Nanobody variants against the formate dehydrogenase delta subunit

The binder covered a mostly helical surface of the NAD-dependent formate dehydrogenase delta subunit from Gammaproteobacteria, where acidic side chains lay beside alanines and larger nonpolar residues. Every structure and binding outcome described here came from computational prediction, and none was measured.

Target sequence: MTFDYNQQHLIKMANQIAGNMPTRENVPAQIVQHMMQFWTPPMRADLKKIAEHTAELLSDDVLAAVAMQD

Starting nanobody (VHH): QVQLVESGGGLVQPGGSLRLSCAASGFTFDALLSTWVRQAPGKGPEWIATIGRSGRIRYADSTKGRFTISRDNAKNTLYLQMTSLKPEDTALYYCARLIRYPGSSSFRLYRGPGTQVTVSS

Modelled complex:
């Protein structure tokens, strides 16, 4: 599966968000809160596709956050 | 096609215990990530616990020390042992798992319909 430039940006953003959370507790919940506040529905849908097709590119905290949605 | 089905919910008094199960129907599979989430009426989803790709277990603060996530790979079943239950634990509890079948190059995210836990005296 190949990624376009926008999907590569989503991967980078998601992993950076996970790494930059203000506390290391409840990181998946903090990621979900951030995505619901700042990401559009299409961006969240694209992240789900990335998680399913190339899970190795996303941290476990990002994957857990994706699992919480919808 | 996989279905995840949660069970073990019910009505329990404060201080009580419950063991939730999330069984996968059908096939042997590789699960990269397994997680429990709960949702109370009128609230958003709340992350509870995750077993990640290396077997690392993470818990939310609200349930840490009271809830234990575990899995039985031979039975394709995920568990949540809950103790010291409080009225604020009342919610629909559901599992979500990122699963890959043998021969597949990708994972699929599966989510069960949930099992209701009600903590009330």
């Amino acid at each position: 599966m190949t990624f376009d430039y926008n999907q590569q940006h989503l991967i980078k953003m998601a992993n950076q968000i996970a790494g930059n959370m203000p506390t290391r507790e409840n990181v998946p919940a903090q990621i979900v809160q951030h995505m619901m506040q700042f990401w559009t529905p299409p961006m969240r849908a694209d992240l789900k596709k990335i998680a399913e097709h190339t899970a190795e590119l996303l941290s476990d905290d990002v994957l857990a956050a994706v699992a919480m949605q919808d | 096609q996989v279905q995840l089905v949660e069970s073990g919910g019910g009505l329990v008094q404060p201080g009580g215990s419950l063991r939730l199960s999330c069984a996968a129907s059908g096939f042997t599979f590789d699960a990269l990530l397994s997680t429990w989430v709960r949702q109370a009426p009128g609230k958003g989803p709340e992350w509870i616990a995750t077993i990640g790709r290396s077997g690392r277990i993470r818990y939310a603060d609200s349930t840490k020390g009271r809830f234990t996530i575990s899995r039985d790979n031979a039975k394709n079943t995920l568990y949540l042992q809950m103790t010291s239950l409080k009225p604020e634990d009342t919610a629909l509890y559901y599992c979500a798992r990122l699963i890959r079948y043998p021969g597949s190059s990708s994972f699929r995210l599966y989510r069960g319909p949930g099992t209701q836990v009600t903590v009330s005296s």

Residues were numbered sequentially along each chain, without an antibody scheme. At the start, the binder's CDR1 lay against target D60, L63 and A64, CDR2 reached D60 and D61, and CDR3 ran past E52, V66 and A67. Framework residues covered target N26, P28 and M68. Each variant was made from the best design so far.

1. L33Y/G52F: predicted binding deteriorated sharply versus the starting design. Binder L33 in CDR1 had rested against target D60, L63 and A64, while G52 in CDR2 only grazed D60. The variant could not be placed reliably on the target. Two added rings may have crowded this version of the interface, but their effects could not be separated. Neither was kept.

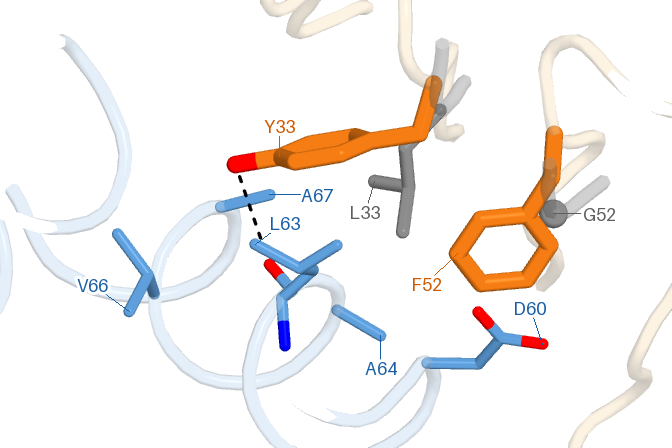
L33Y/G52F near target D60, L63 and A64, with old side chains gray, new ones orange and target residues blue. Each close-up shows one of several predicted models, with close polar atoms joined by dashes; a bond that most other predictions lack is treated as absent in the text.

2. For the L33I/R53H variant, binding was expected to be weaker than the starting design's. Binder R53 in CDR2 had formed a salt bridge with target D60 and hydrogen bonds to the backbone of A55 and L58. The shorter, mostly neutral histidine made no lasting contact, and binder I33 retained only target L63. Either loss could have mattered, and both changes were dropped.

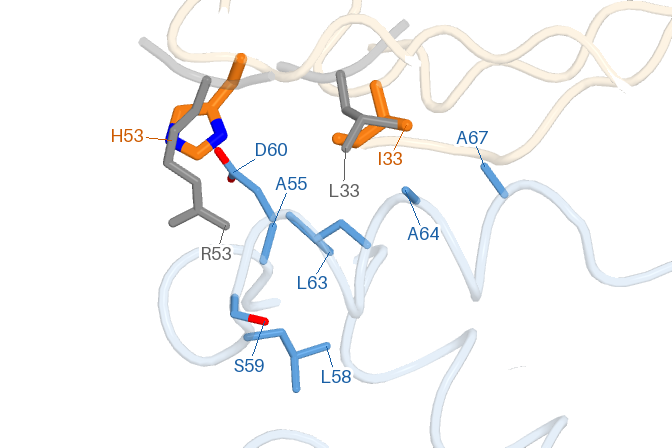
L33I/R53H beside target A55, L58, D60 and L63.

3. The F107R/L109K variant was predicted to bind far less tightly than the starting design. In CDR3, binder F107 had leaned on target E52 and A55, and L109 on K48, V66 and A67. No dependable arrangement emerged, and the pair was discarded. A lysine beside nonpolar residues and the target's positive K48 was one plausible cause.

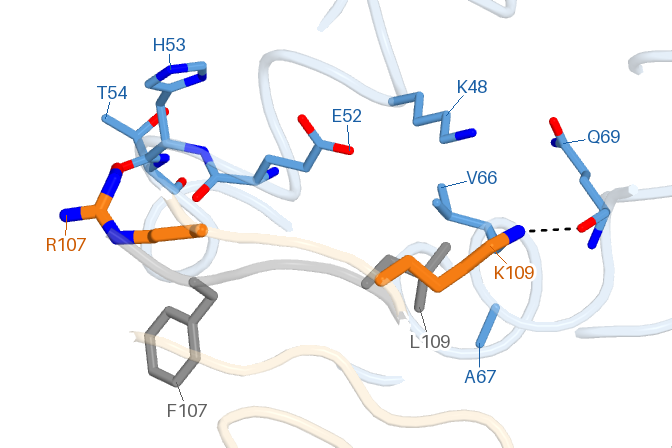
F107R/L109K with target K48, E52, V66 and A67.

4. T50K/S105G: modelled binding fell far below that of the starting design, which stayed in place. Binder T50 in CDR2 had sat against target A64, and S105 in CDR3 had brushed target H53. The new complex was too uncertain to read. Burying a charge against alanine or loosening the loop with glycine might each have contributed.

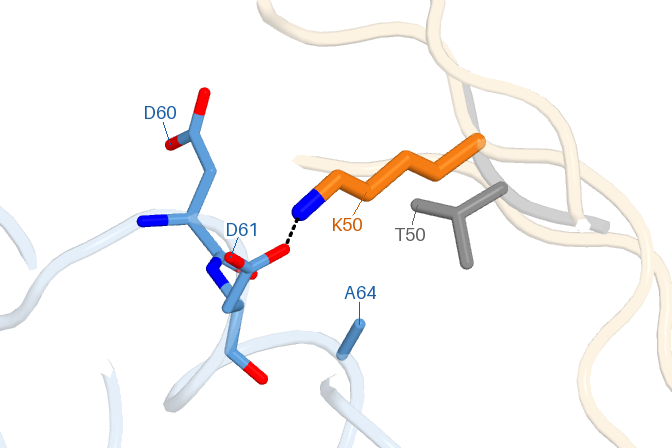
T50K near target D60, D61 and A64.

5. For the F107S variant, binding was expected to be on par with the starting design's. Binder S107 kept the backbone-to-backbone hydrogen bond with target E52 and added a bond from its hydroxyl to that backbone. This perhaps offset losing the ring's contact with target E52 and A55. The change was not adopted here.

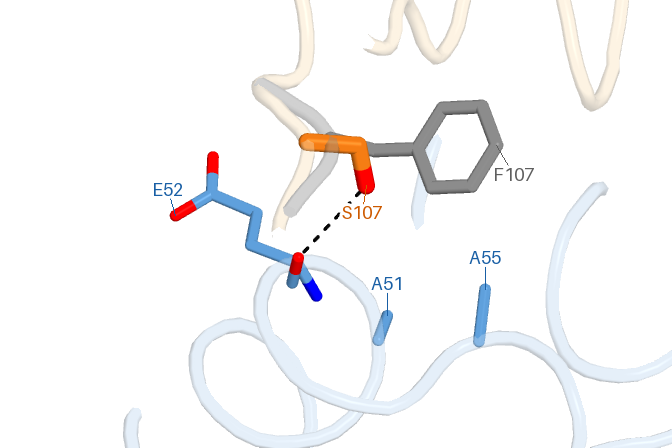
F107S beside target A51, E52 and A55.

6. The R53Y/R58N variant was predicted to bind much less tightly than the starting design and was set aside. These CDR2 arginines had formed salt bridges with target D60 and D61, respectively. The variant had no reliable placement, possibly because it removed both positive partners of this acidic patch at once.

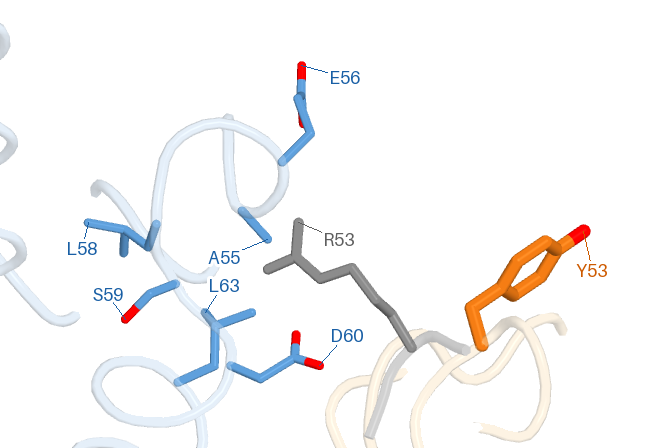
R53Y with target A55, E56, L58 and D60.

7. L33Y/F107S: predicted binding improved over the starting design, and this became the best design so far. Binder Y33 still lay against target L63 and A64 but also hydrogen-bonded to the backbone of D60 and A64, which a leucine side chain cannot do. In the framework, P45 gained contact with target M68 and W47 a backbone hydrogen bond to N26, while binder R53 lost its bonds to target A55 and L58. Since F107S alone had been neutral, the tyrosine was the likelier source of the gain.

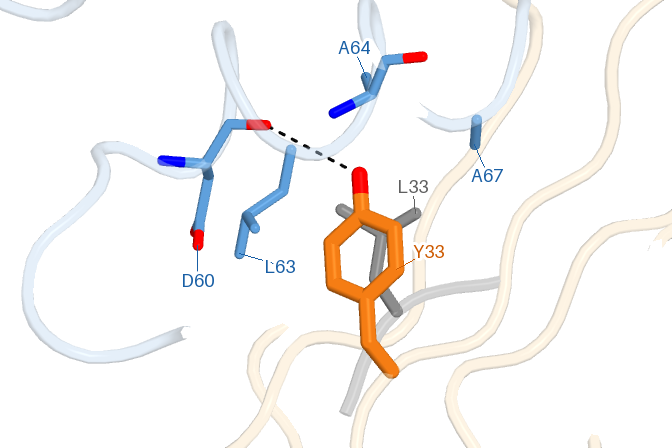
L33Y beside target D60, L63, A64 and A67.

8. For the Y33L/R108N variant, binding was expected to be weaker than that of the best design so far. Restoring leucine removed the binder's hydrogen bonds to the backbone of target D60 and A64, and the new framework contacts disappeared too. Binder position 108 in CDR3 only skimmed target E52 with either side chain, which pointed to the lost tyrosine as the probable cause. Neither change was kept.

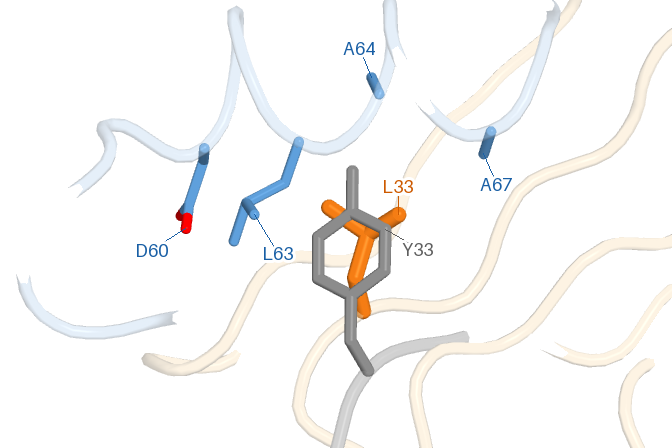
Y33L beside target D60, L63, A64 and A67.

9. The A96L variant was predicted to bind far less tightly than the best design so far. Binder A96, at the base of CDR3, had made only glancing contact with target A67. Leucine left no trustworthy model of the complex, suggesting too little room for a large side chain. Alanine stayed.

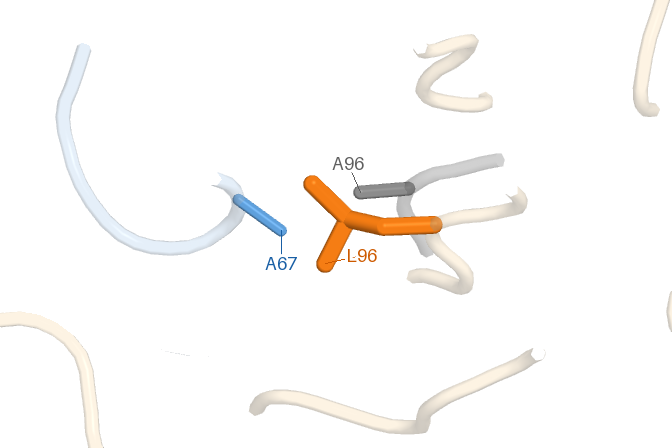
A96L opposite target A67.

10. Y33K/A96V: computed binding deteriorated greatly versus the best design so far. Binder K33 made a salt bridge with target D60 in place of the tyrosine's hydrogen bonds, and V96 pressed against target A67. The binder shifted, and its W47 lost hold of target N26 and P28. The new contacts apparently did not repay those losses, and both changes were dropped.

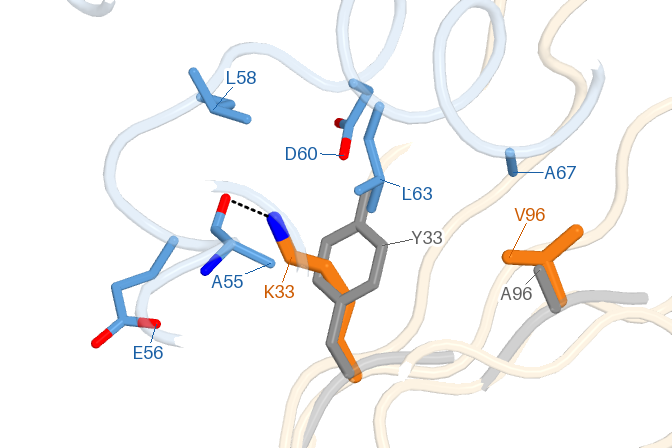
Y33K/A96V near target D60, L63 and A67, with the old binder laid onto the new pose.

11. For the S107P variant, binding was expected to be far weaker than that of the best design so far. Proline, which has neither a backbone NH nor a hydroxyl, lost the serine's hydrogen bonds to target E52. Its rigid ring may also have reshaped CDR3. Farther away, binder W47 no longer nestled against target N26 and M68. Serine was retained.

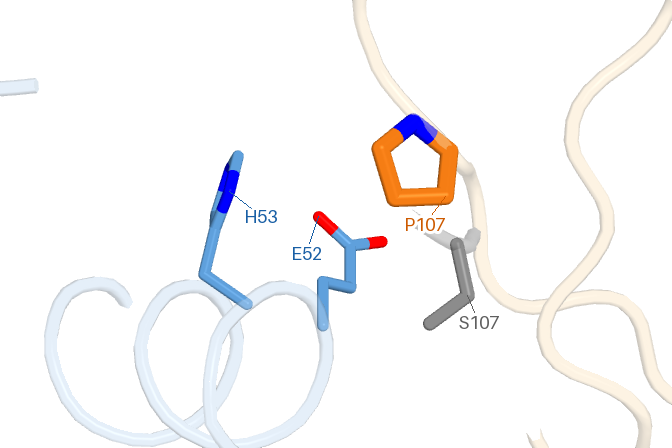
S107P with target E52 and H53.

12. The L32I/R53Y variant was predicted to bind more tightly than the best design so far, and both changes were carried forward. Binder R53 had by then only grazed target E56, so there was probably little to lose in replacing it. Y53 settled against target A55 and E56 and hydrogen-bonded through its backbone to D60. In CDR1, I32 just reached target A55, where L32 had made no consistent contact. The contacts suggested a larger role for the tyrosine, though neither change was tested alone. Unlike variant 6, this one kept binder R58.

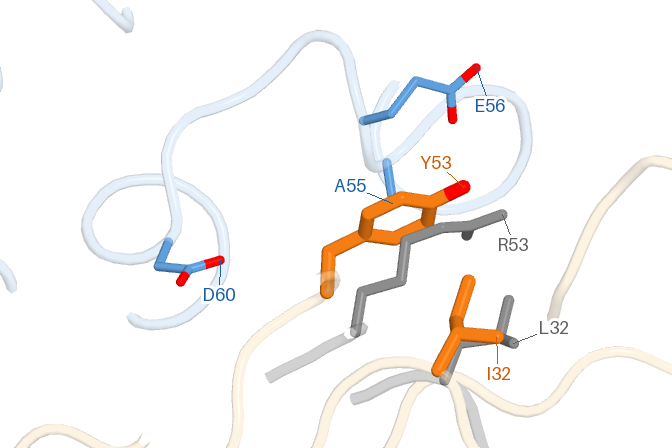
L32I/R53Y near target A55, E56 and D60.

13. Y33F/S107D: predicted binding dropped steeply versus the best design so far. Lacking the hydroxyl, binder F33 still touched target L63 and A64 but lost the hydrogen bonds to the target backbone. Binder D107 kept only its main-chain bond to target E52 and brought a negative charge near that glutamate. Either could have been costly, and neither was kept.

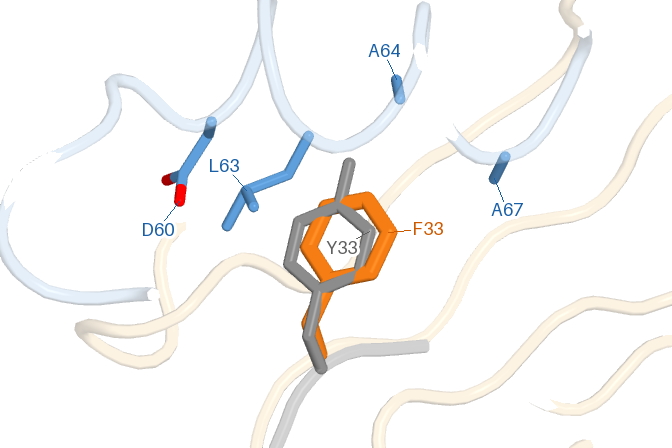
Y33F beside target D60, L63, A64 and A67.

14. For the G52F variant, binding was expected to be stronger than that of the best design so far, and the change was kept. Binder F52 lay against target D60, which glycine had scarcely reached. Binder R58 gained a salt bridge to D60, T35 met target A67, and Y33 moved its hydrogen bonding to the backbone of target L63. Y33 and F52 had fared badly together in variant 1, so the intervening changes at binder positions 32, 53 and 107 seemed to matter, although the contacts did not show how.

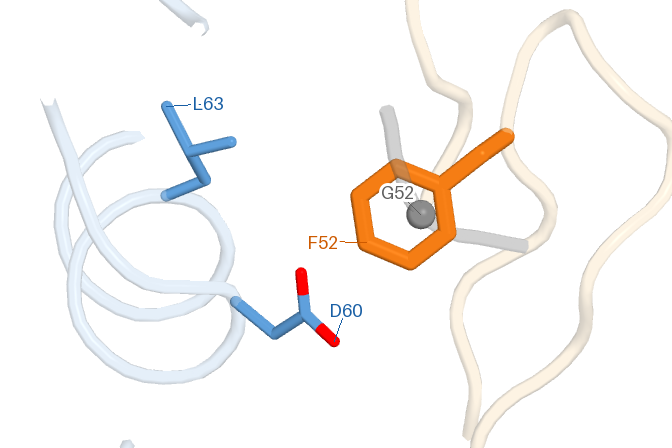
G52F with target D60 and L63.

15. The L98W/S107E variant was predicted to bind far less tightly than the best design so far. In CDR3, L98 had rested on target E52, which S107 by then touched only lightly. The binder took up a different position, with W98 on target M13 and I17, and E107 engaging target H9 and K12. Added bulk or repulsion from E52 may have disfavored the original site. Both changes were discarded.

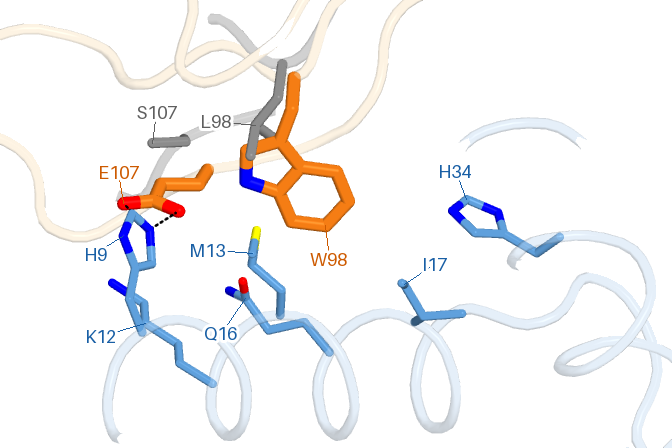
L98W/S107E near target H9, K12, M13 and I17, with the old binder laid onto the new pose.

16. S107Y: modelled binding deteriorated sharply versus the best design so far, so serine stayed. Binder S107 had been in light contact with target E52, and the tyrosine variant gave no convincing complex. The contacts did not explain this, and size alone could not, because phenylalanine had matched serine in the starting design.

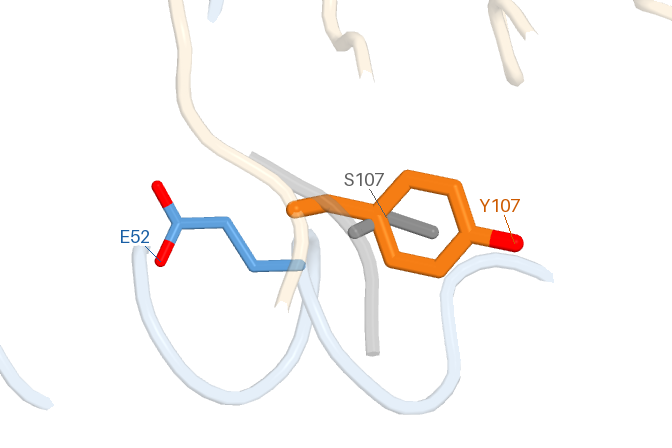
S107Y beside target E52.

The best design overall was variant 14, which carried L32I/L33Y/G52F/R53Y/F107S. It was predicted to bind far better than the start, and its interface was modelled with confidence.

Final sequence: QVQLVESGGGLVQPGGSLRLSCAASGFTFDAIYSTWVRQAPGKGPEWIATIFYSGRIRYADSTKGRFTISRDNAKNTLYLQMTSLKPEDTALYYCARLIRYPGSSSSRLYRGPGTQVTVSS

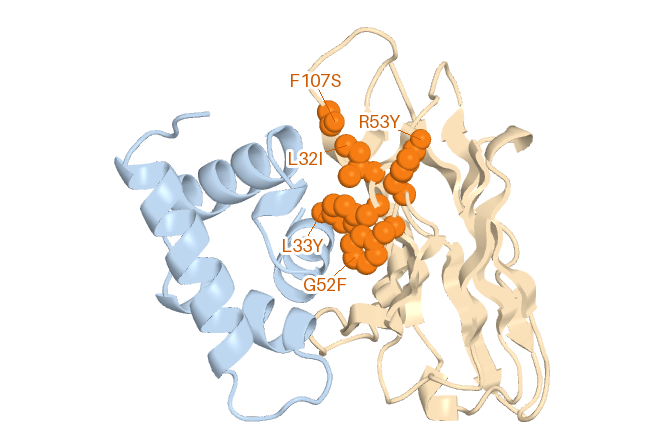
The whole final complex, with the target pale blue, the binder pale orange and side chains that differ from the start as orange spheres.

Around the target's acidic D60 and D61, the predictions favored a mix of aromatic and positive binder side chains. These were phenylalanine at 52, arginines at 56 and 58 for salt bridges, and tyrosine at 33, which both covered target L63 and hydrogen-bonded to its backbone. Tyrosine at 53 was favored together with isoleucine at 32, though neither was a main contact in the final model. Binder T35, V37, P45, W47 and A96 covered the nonpolar patch formed by target P28, A64, A67 and M68, with Y94 bonding to the backbone of M68. In CDR3, leucines at 98 and 109 lay against target E52, and the favored designs had alanine at 96 and serine at 107.

The predictions disfavored leucine at binder position 96 and proline or tyrosine at 107. On the less direct evidence of paired changes, they also argued against giving up Y33, removing R53 and R58 together, putting tryptophan at 98, or placing a charge at 33, 50, 107 or 109.